# Substitutions in a minibinder against RuvC

The target is crossover junction endodeoxyribonuclease RuvC from a Bdellovibrionales bacterium.

Target sequence: MRLIVGLDPGSLRTGYGILRLGLEGRIEYQSHGVISMPNKLEFAARLHILHQALDKLLDHWKPSEVVVEKAFLGSNVDSAFKLGHVRGICMAMATKYNCRLREMAPRAVKKAVTGYGAASKDQVALAVATWISRDTQKMGHDATDALALALAHGLLVESEDRLAQMMERNT

Starting binder, the first parent sequence: DELARALAFARKQLKKLKNPKDKEFFMKILRRRLRRLRRLGSSSGGSSSDEDAEALAALFDARDDE

The two are predicted to dock like this:
């Protein structure tokens, strides 16, 4: 059994989503939320808020795995650097709590959850709702993107485990 | 049971979705989930795709305004 935390890092908000992957391969919703880091605060103070929130989150849930969205350089250098700092805290905190750290590209997440690598955020939110039997309309995209990360990882891990078992039975 | 929960949620969602393209997308995802659930250890592990298609058709086409 695995407890998987997805983290969707952002400069003003970091979304989180928590799913359980049972030994039978079933995926169960546990929690979601958004860590707000208000723009009126200095950036270092915002990073401190994130650190404190993740410390409480990971200490409480004690997940086996943390999944973070893989970053790609865009045209806006300032936004990329700030996002890098936020992602760095997410990764360091996962390591502090001995979580397996996984990164997933946005297209890979969308493809795993929707079957369509160019899915819109609304399509991702609808797909997440369908997979976990829970309305996502009021969660906001930060939280549903974070749930999608956890979900994509859970689906891929379960698929790999099933393939390995099938190969053992067939040999 | 999780299959029952998935189908109950699907009925509720189909009543809320008004856009035909959103309904089609939802049905595609639901079909993928239902196939996975039946493979994971339902009483009929290895059910045919015809049975899944019939369950989806009975649930969605017959219950909505089509």
């Amino acid at each position: 059994m695995r407890l998987i935390v997805g983290l969707d890092p952002g400069s003003l908000r970091t979304g989180y989503g928590i799913l359980r992957l049972g030994l039978e391969g079933r995926i169960e919703y546990q929690s979601h939320g958004v860590i707000s880091m208000p723009n009126k605060l200095e950036f270092a103070a915002r990073l401190h808020i994130l650190h404190q929130a993740l410390d409480k989150l990971l200490d409480h849930w004690k997940p086996s795995e943390v999944v973070v969205e893989k970053a790609f350089l865009g045209s806006n250098v300032d936004s990329a650097f700030k996002l890098g700092h936020v992602r760095g805290i997410c990764m360091a905190m996962a390591t502090k709590y001995n979580c397996r750290l996984r990164e997933m590209a946005p297209r890979a997440v969308k493809k795993a959850v929707t079957g369509y690598g160019a899915a819109s955020k609304d399509q991702v939110a609808l797909a997440v709702a369908t997979w976990i039997s829970r309305d996502t309309q009021k969660m906001g995209h930060d939280a549903t993107d974070a749930l999608a990360l956890a979900l994509a990882h859970g689906l891929l891990v379960e698929s790999e485990d099933r393939l390995a078992q099938m190969m053992e039975r067939n040999t | 049971d999780e299959l029952a929960r998935a189908l109950a949620f699907a009925r509720k969602q189909l009543k809320k979705l008004k856009n035909p393209k959103d309904k089609e997308f939802f049905m595609k995802i639901l079909r993928r989930r239902l196939r996975r659930l039946r493979r994971l250890g339902s009483s009929s592990g290895g059910s045919s795709s015809d049975e899944d298609a019939e369950a989806l058709a009975a649930l969605f086409d017959a219950r909505d305004d089509e």

All structures and binding effects here are computed, not measured.

## K28Q and R32F

What happens when two positive side chains in binder helix 2 become glutamine and phenylalanine?

Prediction: The modelled interface deteriorates sharply, leaving no reliable pose. K28 has no stable contact, but R32 hydrogen-bonds to the backbone of target A112 and V113 and rests against W131. Phenylalanine cannot make those bonds, which may contribute.

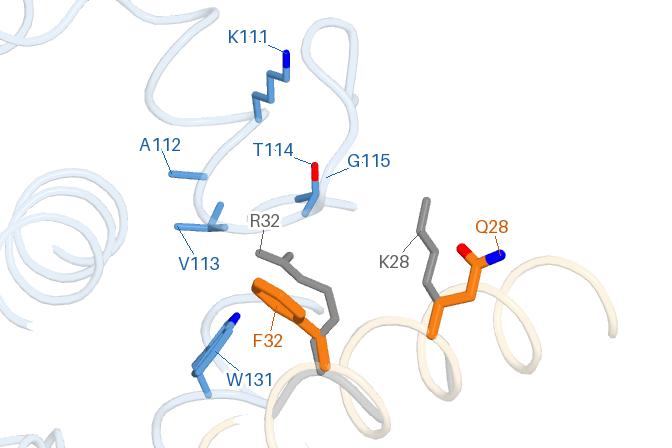
R32F and K28Q near target A112, V113 and W131, with old side chains gray, new ones orange and target residues blue. Dashes in these pictures mark polar contacts in a single prediction; the text goes by what most predictions agree on, which may be fewer bonds.

## R36Y and L37R

How do tyrosine and arginine fare further along helix 2?

Prediction: Computed binding goes up, and both substitutions enter the parent sequence. Y36 gives up arginine's salt bridge to target E158 but keeps the hydrogen bond to G25's backbone and lies against G25, I27, W131, L155 and E158. A ring plausibly suits this largely nonpolar patch. Position 37 makes no lasting contact, though its effect is not isolated.

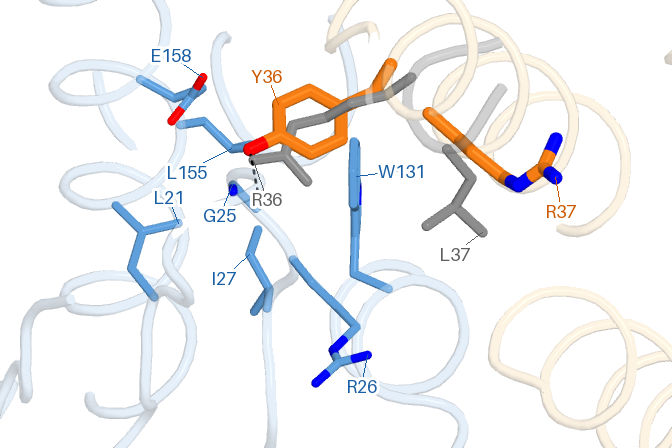
R36Y and L37R with target G25, I27, W131, L155 and E158.

## Q13N and R32M

What follows from a shorter amide in helix 1 and methionine in helix 2?

Prediction: This variant comes out behind in the prediction. N13 loses glutamine's faint contact with target L126 and D135. M32 exchanges a hydrogen bond to target A112's backbone for added packing on G115 and W131. Neither substitution can be blamed alone.

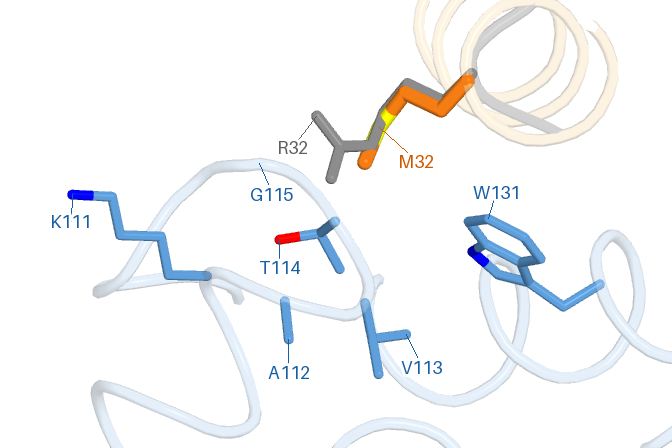
R32M beside target A112, T114, G115 and W131.

## E2Y and Y36F

What if helix 1 gains a tyrosine while position 36 loses its hydroxyl?

Prediction: Computed binding is essentially unchanged, so the parent sequence stays. F36 loses the hydrogen bond to target G25 but retains most of the packing, while Y2 adds contacts with target I27 and E28. The ring may matter more than the hydroxyl, unless Y2 masks a loss.

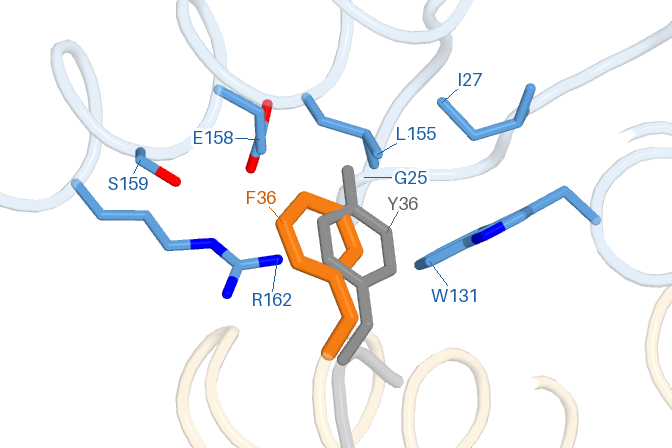
Y36F among target G25, W131, L155 and E158.

## D22L and F25V

How does the binder respond to leucine and valine early in helix 2?

Prediction: The pair is predicted to impair binding. F25 spans target T114, Q123, L126 and A127, whereas V25 meets only Y116 and Q123. Position 22 merely grazes the target either way, so lost coverage by the ring is the likelier cause.

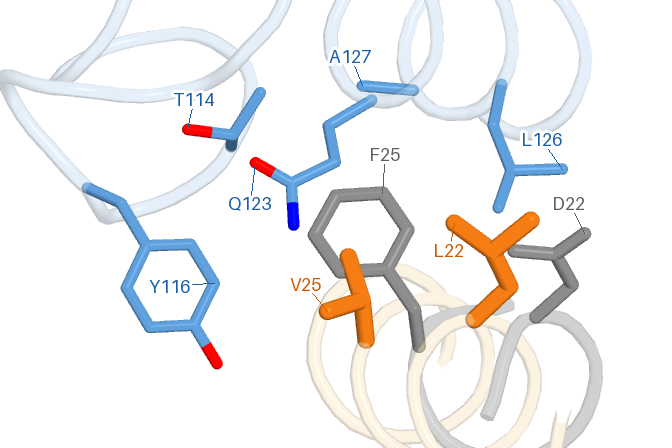
F25V and D22L near target T114, Y116, Q123, L126 and A127.

## R33S and Y36F

What does serine in helix 2 do alongside phenylalanine at 36?

Prediction: Computed binding goes down, and the binder shifts. R33 hydrogen-bonds to target S133 and the backbone of T130 and W131, while the short serine keeps only packing against W131. Since Y36F is tolerated alongside E2Y, suspicion falls on R33S.

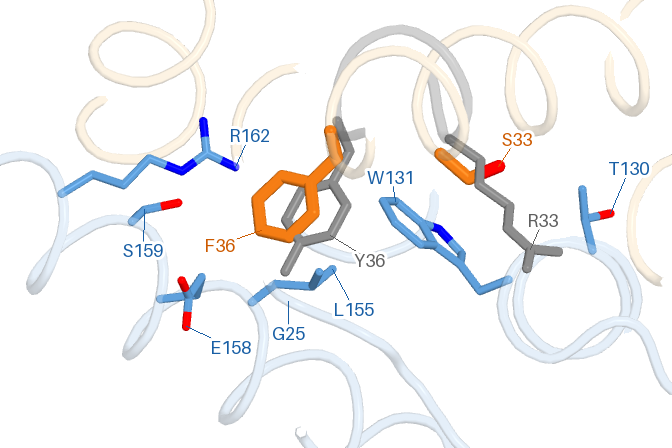
Y36F and R33S with target G25, T130, W131 and E158.

## E2V and L30Q

What comes of valine in helix 1 and glutamine in helix 2?

Prediction: The variant falls far behind in the prediction. V2 loses contact with target R26. Q30 still meets target T130, but binder F25 and F26 lose target A127 and L126, respectively, and binder R33 loses a hydrogen bond. A polar residue at 30 may unsettle how the helix sits.

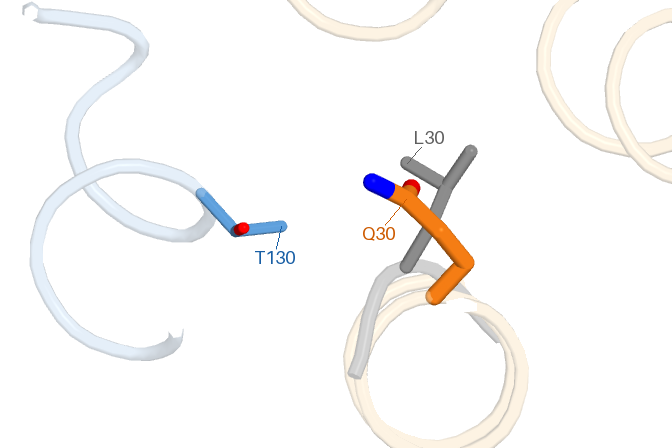
L30Q beside target T130.

## R5S and L30S

Does placing a serine in each of the first two helices matter?

Prediction: Yes, predicted binding is weaker. Position 5 skims target S133 before and after, while S30 retains little of leucine's contact with target T130. As with glutamine, this suggests that position 30 prefers a nonpolar side chain.

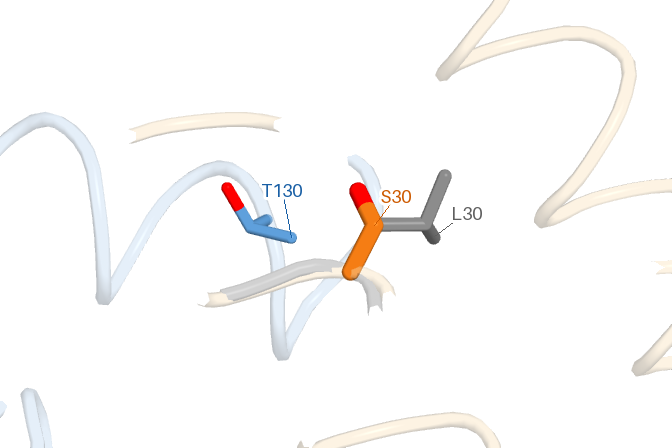
L30S next to target T130.

## F26L and R32M

How does methionine at 32 fare with leucine earlier in the same helix?

Prediction: The modelled interface improves, and both substitutions join the parent sequence. L26 touches target L126 and T130 more lightly than phenylalanine does. M32 loses the bond to target A112 but lies against T114 and W131, a plausible fit for a flexible nonpolar chain. Binder I29 regains target W131, and binder K28 bonds to target T114's backbone. Because R32M comes out behind with Q13N, the accompanying substitution evidently matters.

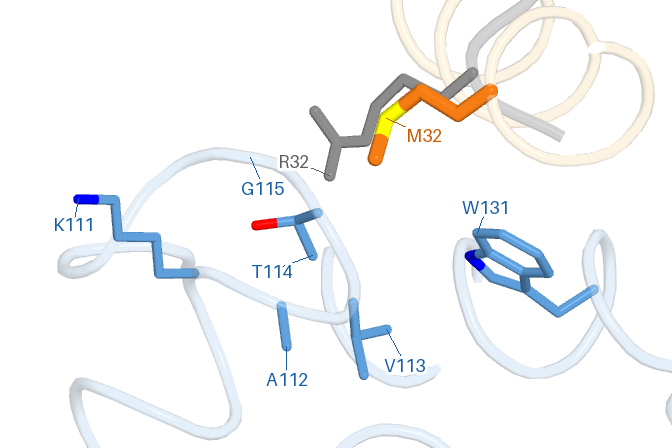
R32M with target A112, T114 and W131.

## I29S and Y36L

What is the effect of two smaller side chains in helix 2?

Prediction: Computed binding drops steeply, and the binder cannot be placed with confidence. In the parent sequence, I29 covers target T114, A127, T130 and W131, and Y36 covers the patch around target W131 and L155. Shrinking both probably removes much of the nonpolar support.

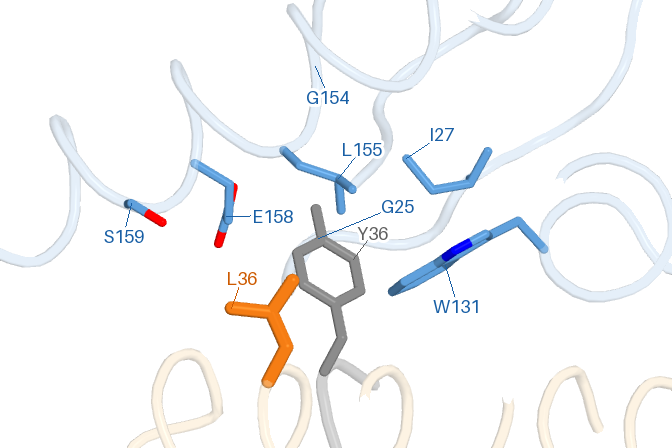
Y36L among target G25, I27, W131 and L155.

## L26F and R33Q

What if phenylalanine returns to 26 and glutamine takes position 33?

Prediction: These substitutions are predicted to impair binding severely. F26 rests against target L126 and T130 again. Q33 keeps the bond to target T130's backbone but loses those to W131 and S133, suggesting that an amide cannot match arginine's reach and multiple hydrogen-bond donors.

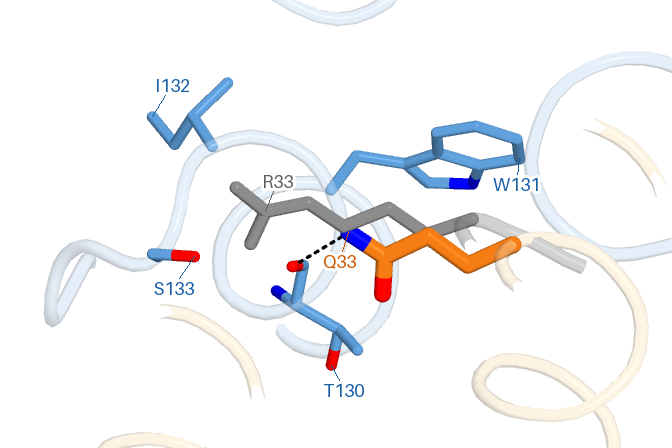
R33Q beside target T130, W131 and S133.

## I29L and R33L

How do leucines on successive turns of helix 2 perform?

Prediction: The modelled interface deteriorates greatly. L29 keeps target A127 and T130 but loses T114 and W131, so shape may count as well as hydrophobicity. L33 touches target T130 but cannot make arginine's hydrogen bonds. Either loss could dominate.

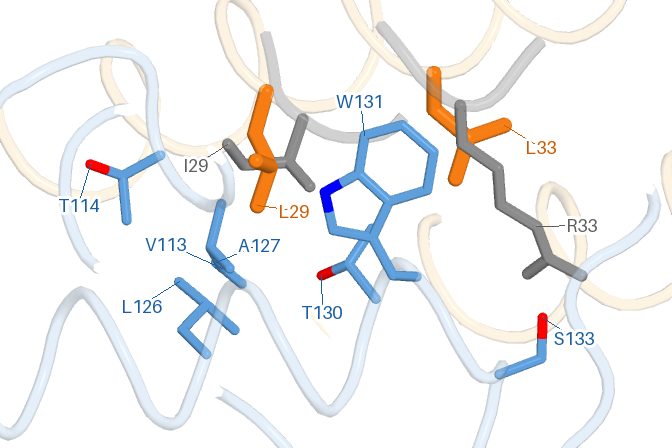
I29L and R33L with target T114, A127, T130, W131 and S133.

## F9D and K16I

What happens when helix 1 receives aspartate and isoleucine?

Prediction: Binding is predicted to be weaker. F9 lies across target A129, T130 and S133 through D135, whereas D9 offers only a hydrogen bond to S133. I16 loses lysine's salt bridge to target D135. Lost packing and lost charge pairing may both contribute.

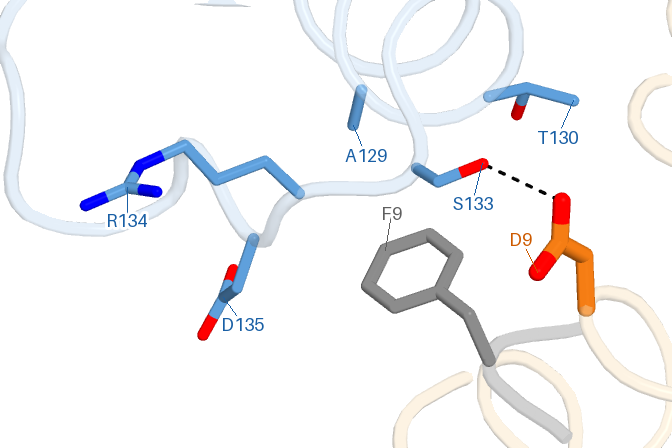
F9D near target A129, S133, R134 and D135.

## I29E and R33N

How do glutamate and asparagine fare in the middle of helix 2?

Prediction: Computed binding goes down sharply. E29 hydrogen-bonds to target W131 but loses T114, and N33 keeps only the bond to target T130 from arginine's network. Binder M32 also loses target W131. Putting a charge in isoleucine's place is probably costly, though the two effects cannot be separated.

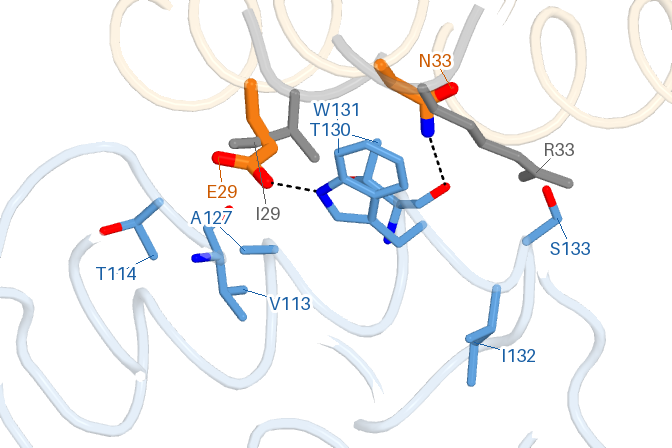
I29E and R33N near target T114, T130, W131 and S133.

## K16R and L56A

What do arginine in helix 1 and alanine in helix 3 bring?

Prediction: The variant comes out ahead in the prediction and becomes the parent sequence. R16 trades lysine's salt bridge with target D135 for a hydrogen bond and packing with Q137, perhaps through its longer reach. Position 56 has no stable target contact, but an indirect contribution remains possible.

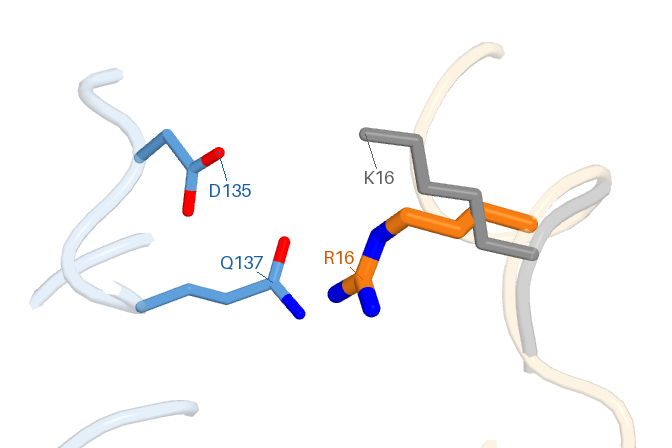
K16R with target D135 and Q137.

## L30S and R39A

What results from trimming two helix 2 residues to serine and alanine?

Prediction: Modelled binding is much weaker. The contacts do not explain why: position 30 still brushes target T130, and position 39 keeps its backbone hydrogen bond to target R162. L30 might support the binder's own fold.

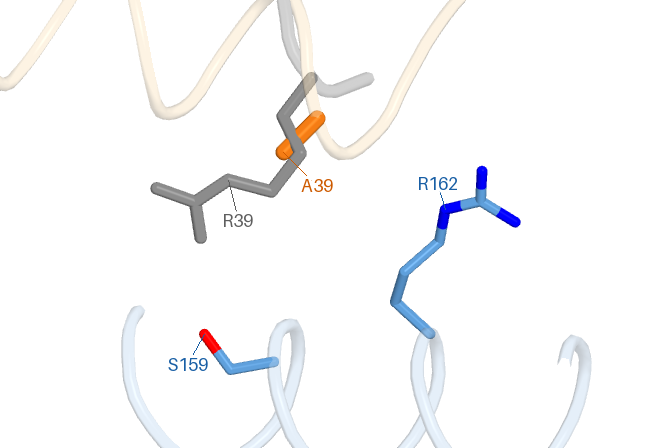
R39A near target S159 and R162.

## R39S and L40F

What changes with serine and phenylalanine at the end of helix 2?

Prediction: Computed binding holds about level, and neither substitution is kept. S39 preserves the backbone bond to target R162. F40 adds target E24 and R162 to leucine's contacts with G25 and E158, without evident benefit.

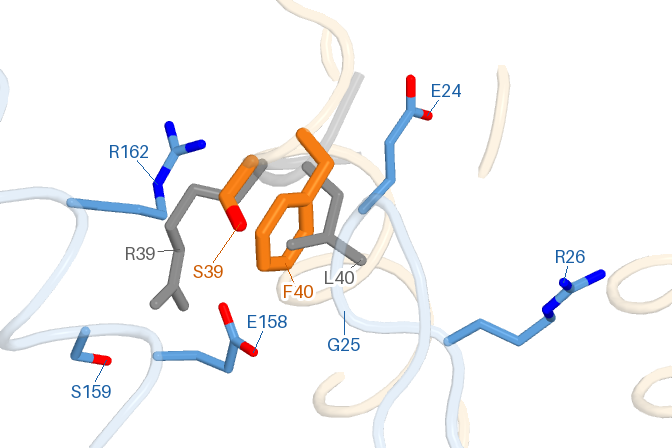
L40F and R39S with target E24, G25, E158 and R162.

## The resulting design

The best design carries K16R, F26L, R32M, R36Y, L37R and L56A. Its interface is confidently modelled, and its predicted binding is far stronger than the starting binder's.

Final sequence: DELARALAFARKQLKRLKNPKDKEFLMKILRMRLRYRRRLGSSSGGSSSDEDAEAAAALFDARDDE

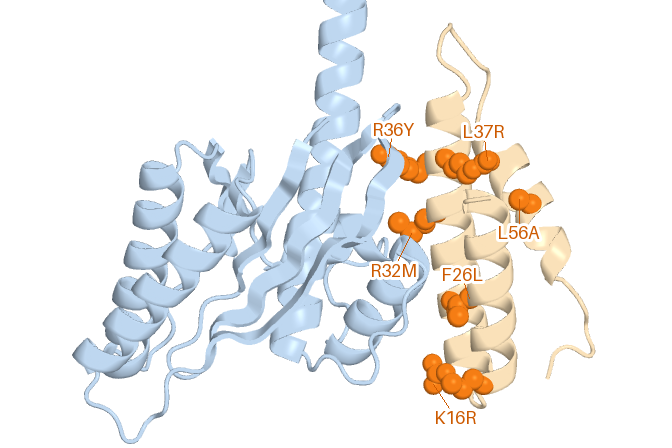
The final complex, with the target pale blue, the binder pale orange and substituted side chains as orange spheres.

## What the predictions favor

The predictions favor a nonpolar face on binder helix 2: a broad ring at 25 over target L126 and A127, isoleucine at 29 against target T114 and W131, and an aromatic residue at 36 beside target W131 and L155. Alongside these, they favor arginine at 33, bonding to target S133 and the nearby backbone, and leucine at 30. Methionine at 32 does well when paired with leucine at 26. On helix 1, the preferred design has F9 against the target's S133 to D135 loop and R16 reaching target Q137.

Since substitutions come in pairs, these individual preferences are inferences. The predictions argue against shrinking binder positions 9 or 25, putting polar residues at 29 or 30, replacing R33 with shorter side chains and, more tentatively, placing phenylalanine at 32.